Mutating a minibinder against a DUF2793 domain-containing protein

The starting design is a 70-residue helical minibinder that sits against a DUF2793 domain-containing protein from Pseudomonadota, mostly through its first helix and the end of its third. Nothing here is measured in a lab: the structures and the outcomes are all computed predictions.

Target sequence, possibly one domain of the protein: MPAVNDPCWRDASGVAALELPFRVTLPDGSTRTDPSQWSEDADVLAATGWARSTLTQADIDLLFPAPPAPSWLDAGYQTPDGWRLGWQADDVALLTGLYVLAARANQLGMTQPCVVTDMSGERHTLTFAEFEALMLAYGAARAAASAGGEA

Starting binder: SDEFDAALSDRFLDQLEEFLEFMLENANPDQRPKVEEILEILREIRESDDPEEKRELFRQIKRIFQEMPN

Along the binder's first helix, F12, Q15, L16, F19 and M23 cover a largely hydrophobic helical face of the target, from L94 to A105. Binder Q15 also hydrogen bonds to the backbone of target V115, and E18 forms a salt bridge with target R123. Further along, the binder meets a target loop carrying M110 and Q112. Near the binder's C-terminus, the backbones of F65, Q66 and M68 hydrogen bond to target R104.

The first variant, A7N/E17D, ranks about the same as the start. In the binder's N-terminal loop, A7 has no lasting contact, and asparagine there only grazes target A93. Position 17, on the first helix, stays off the target with either acid. The start remains the best design so far.

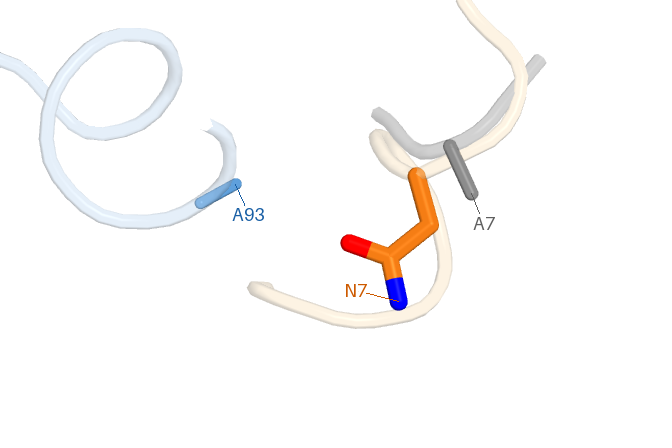
A7N beside target A93, with the old side chain in gray, the new one in orange and the target in blue. Here and below, any dashes link polar atoms that lie close in one sampled model; some don't hold up in repeat predictions, and the text doesn't count them.

F65H/E67D, in the third helix, ranks worse. Binder F65 normally rests on target L101, while E67 has no steady partner. The variant cannot be placed reliably, so there are no new contacts to read. A more polar histidine may suit that leucine poorly, but the two mutations are not separated.

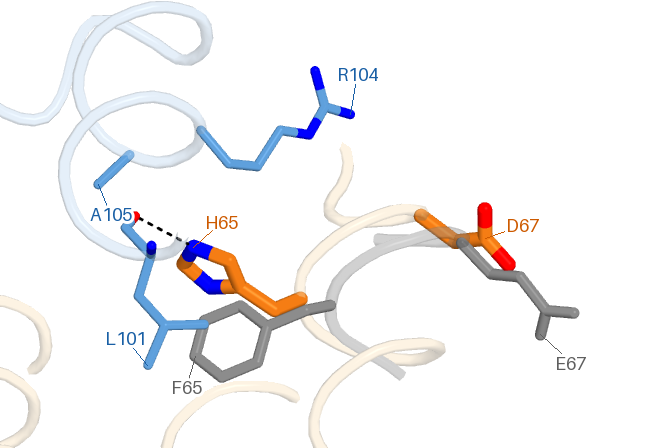
F65H/E67D with target L101, R104 and A105.

With F22Y/E67K, the ranking hardly moves. Tyrosine keeps the first-helix contact of F22 with target Q112 and extends it to P113, while position 67 stays clear of the target despite the charge reversal. Binder Q31 and M68 lose hydrogen bonds, which may offset the added packing. Neither mutation is kept.

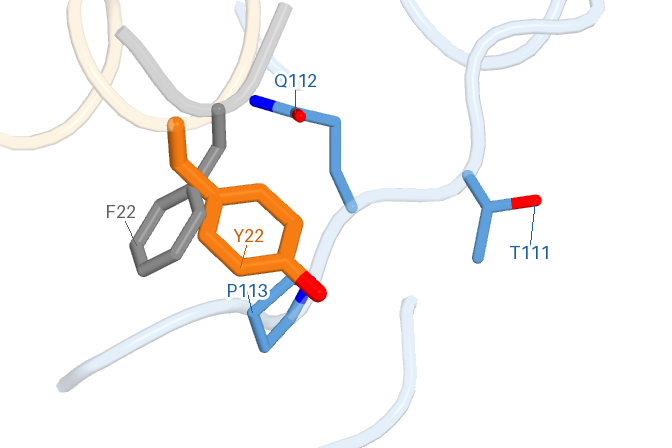
F22Y alongside target T111, Q112 and P113.

A7N/L20F ranks far better and becomes the best design so far. N7 only brushes target D90 and A93. On the first helix, L20 has no steady contact, whereas phenylalanine reaches target L101. The packing nearby shifts: binder L16 leaves that leucine, and binder F65 takes over target A105 from binder F19 and M23. A larger hydrophobic side chain filling this area is a plausible cause, since the earlier variant with A7N is neutral, but L20F is not tried alone.

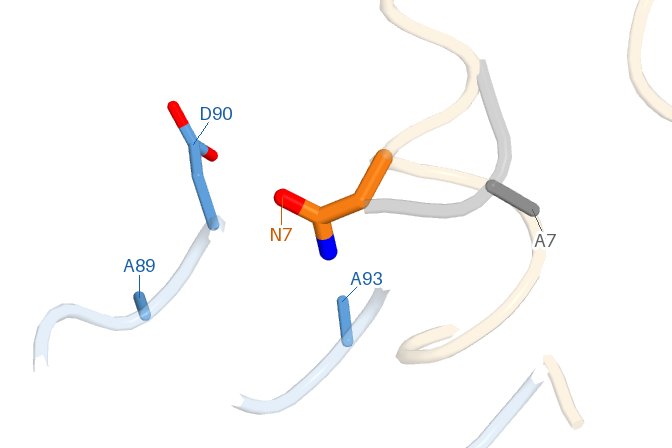
A7N near target A89, D90 and A93, with the old binder laid onto the new pose.

D2L is computed to be favorable and is carried forward too. Aspartate at this N-terminal loop position makes no sustained contact, but leucine lies against target V100, L101 and R104. As a single mutation, it earns the credit. The likely reason is nonpolar packing, to which even an arginine can contribute through the carbon stem of its side chain.

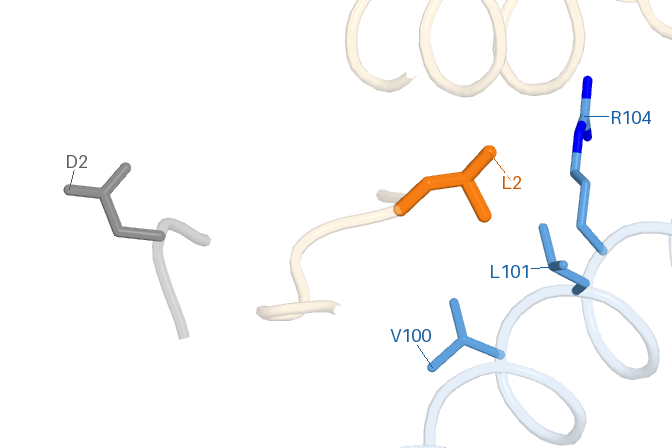
D2L with target V100, L101 and R104, the old binder superimposed on the new pose.

L2Y/R11S ranks far worse than that design. Tyrosine holds none of the contacts of L2. On the first helix, R11 by now forms a salt bridge with target D91 and leans on target L94, whereas the short, neutral serine loses the bridge and scarcely reaches the leucine. Either loss could explain the drop.

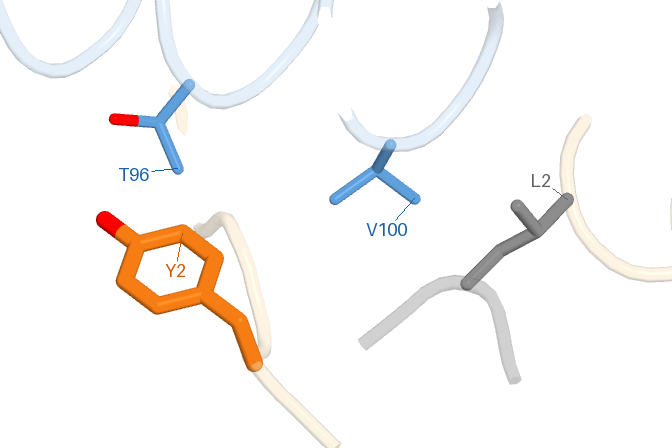
L2Y with target T96 and V100, the old binder overlaid on the new pose.

E17D on its own leaves the ranking essentially unchanged and is not kept. Neither glutamate nor the shorter aspartate engages the target, and the charge is the same, so the interface presumably has little to respond to.

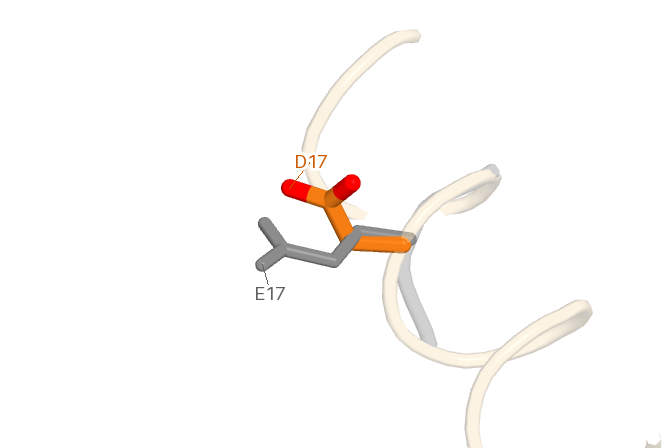
E17D, with no target residue close enough to be drawn.

R11V/E18K is computed to be strongly unfavorable. Valine gives up the contacts of R11 with target D91 and L94. Lysine replaces the salt bridge from E18 to target R123 with a glancing approach between two positive groups. Both mutations remove complementary charges from the first helix, a likely cause, though their shares are unknown.

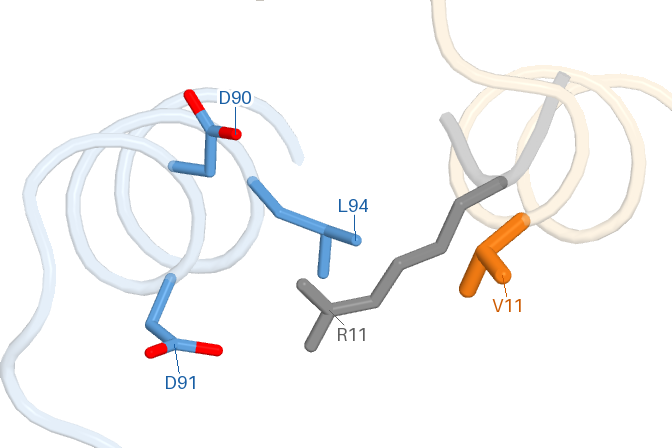
R11V with target D90, D91 and L94.

For E18F/Q31E, the result is a far worse ranking. Phenylalanine finds target V115 but cannot pair with target R123 as glutamate does. Position 31, on the second helix, touches target M110 before and after. Binder F19 and F65 also lose their backbone hydrogen bonds to the target, so the new hydrophobic contact seems a poor trade for the polar ones.

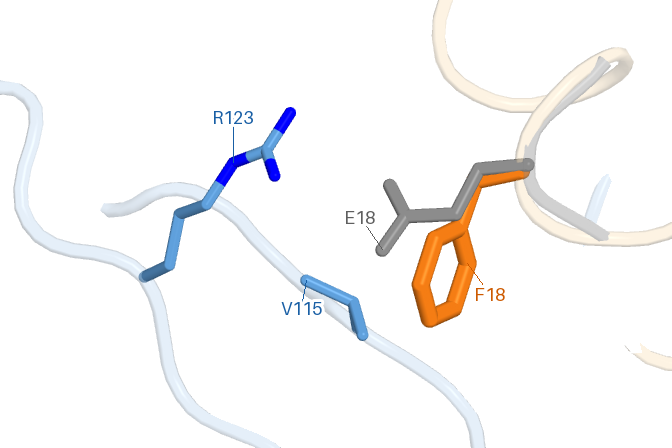
E18F next to target V115 and R123.

L2I/F4M, both in the N-terminal loop, ranks worse. Isoleucine loses the hold of L2 on target V100, L101 and R104. F4 covers target G97 and V100, and methionine retains only the glycine. Both replacements are still hydrophobic, which suggests that side chain shape matters here as well.

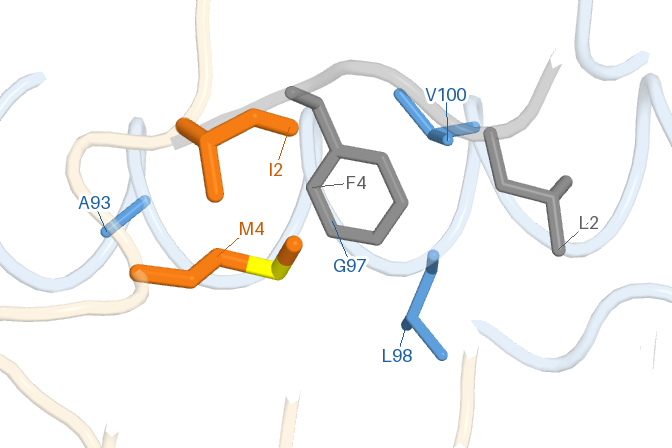
L2I/F4M with target A93, G97, L98 and V100, the old binder laid onto the new pose.

F22W/Q31F comes out as strongly unfavorable in the computation. Tryptophan adds target T111 to the contacts F22 has with target Q112 and P113. Phenylalanine at 31 keeps target M110 and adds target L108, and binder F19 and A27 gain packing too. The contacts do not explain this result, a reminder that touching more of the target need not improve a design.

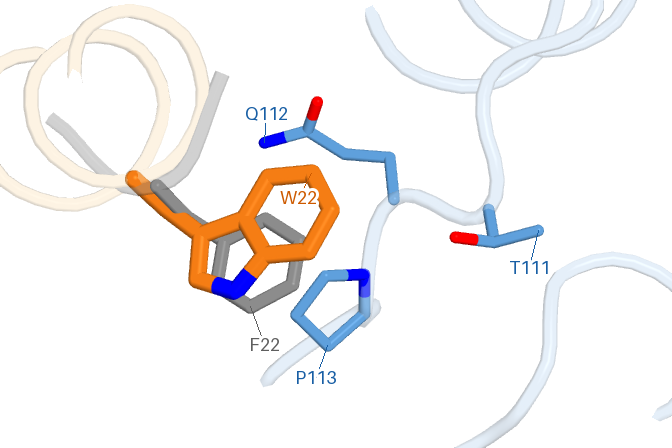
F22W beside target T111, Q112 and P113.

S9N/M23Y ranks better, and both mutations join the best design so far. In the N-terminal loop, S9 has no regular partner, while asparagine hydrogen bonds to target D90. On the first helix, M23 lies on target M110 and Q112, and tyrosine instead spans target A105 and M110. Binder R11 also gains a salt bridge with target D90. An amide donor suits a carboxylate and a ring suits a nonpolar patch, so either mutation or both may help.

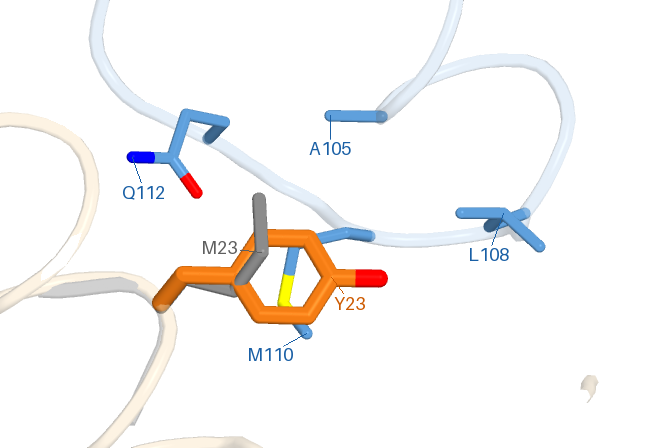
M23Y among target A105, L108, M110 and Q112.

Against this new reference, F65L/Q66E ranks far worse. Before the change, binder F65 sits among target L101, R104, A105 and L108, and the backbones of both mutated residues bond to that arginine. Afterward, no trustworthy pose emerges. Leucine may be too small to stand in for the ring, although the added negative charge could also be responsible.

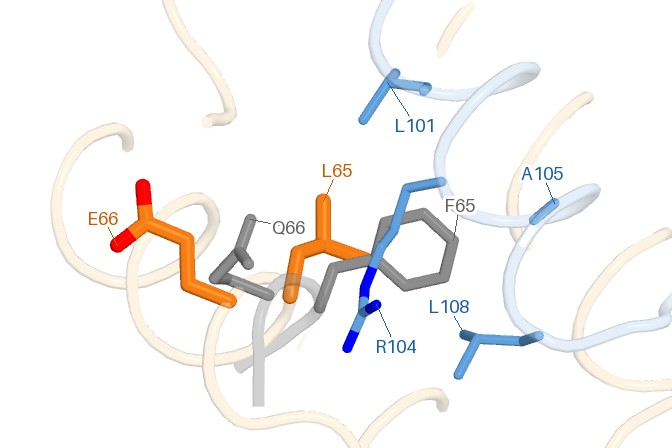
F65L/Q66E with target L101, R104, A105 and L108.

Q15A/Y23M is computed to be unfavorable. Alanine still touches target L98 but lacks the amide with which Q15 bonds to the backbone of target V115. Restoring methionine at 23 keeps target M110 and swaps target A105 for Q112. The lost hydrogen bond and the lost ring are both candidates, so this does not establish the value of tyrosine alone.

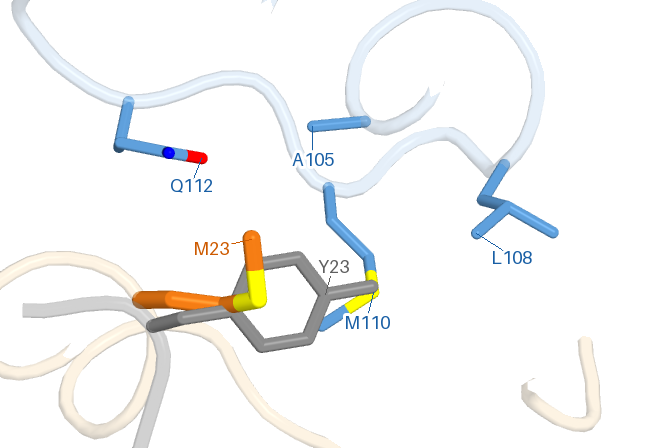
Y23M with target A105, L108, M110 and Q112.

The variant N9R/Y23A ranks far worse. Arginine might look like a natural partner for target D90, yet it loses the hydrogen bond of N9 and settles on nothing. Alanine only skims target M110 and Q112, where tyrosine covers target A105 and M110. Binder L2 and F4 lose packing while L8 gains some, suggesting that the N-terminal loop rearranges.

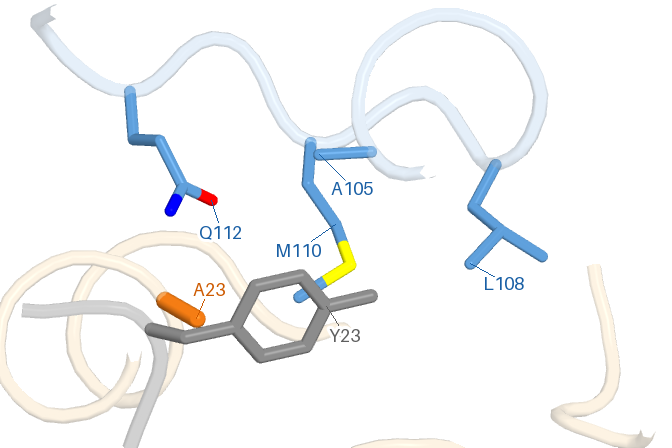
Y23A near target A105, L108, M110 and Q112.

Y23S/M68R is computed to be highly unfavorable. It replaces the tyrosine on target A105 and M110 with a small polar residue, and the C-terminal loop methionine on target L108 with a charged one. The resulting pose is too uncertain to interpret. Lost hydrophobic packing is a reasonable guess, as is repulsion from target R104.

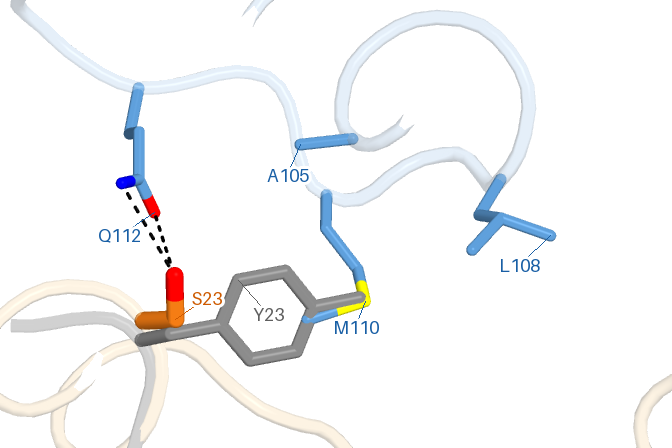
Y23S shown with target A105, L108, M110 and Q112.

The best design overall is the start plus D2L/A7N/S9N/L20F/M23Y. It ranks far better than the start, and its interface is predicted with confidence.

Final binder: SLEFDANLNDRFLDQLEEFFEFYLENANPDQRPKVEEILEILREIRESDDPEEKRELFRQIKRIFQEMPN

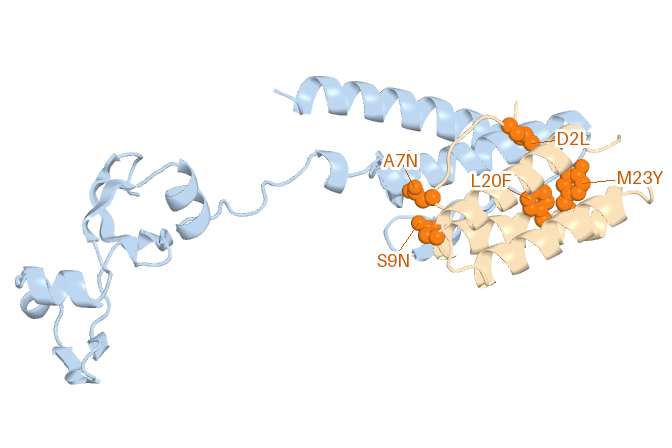
The whole final complex, with the target in pale blue, the binder in pale orange and the side chains that differ from the start as orange spheres.

For this target, the predictions favor well-fitted hydrophobic cover along the helix from L94 to L108 and the loop after it. The clearest case is leucine at binder position 2, against target V100 and R104. Binder F4, F12, F19, F22, Y23, F65 and M68 supply most of the remaining cover. F20 arrives with a large gain but has no steady target contact in the final model, so its role is less certain.

Around that surface, the predictions favor matched polar groups: asparagines at binder 7 and 9 for target D90, arginine at 11 for target D90 and D91, glutamine at 15 for the backbone of target V115, and glutamate at 18 for target R123. Target R104 is met by the backbone of binder 65, 66 and 68. Binder position 17 accepts either acid.

Most of the evidence on what to avoid comes from paired mutations, so it is tentative for any one position. The predictions disfavor variants that remove the charge pairs at binder 11 and 18, drop the amide at 9 or 15, reshape L2 or F4, shrink Y23, replace F65, put a positive charge at 68, or enlarge 22 and 31 together.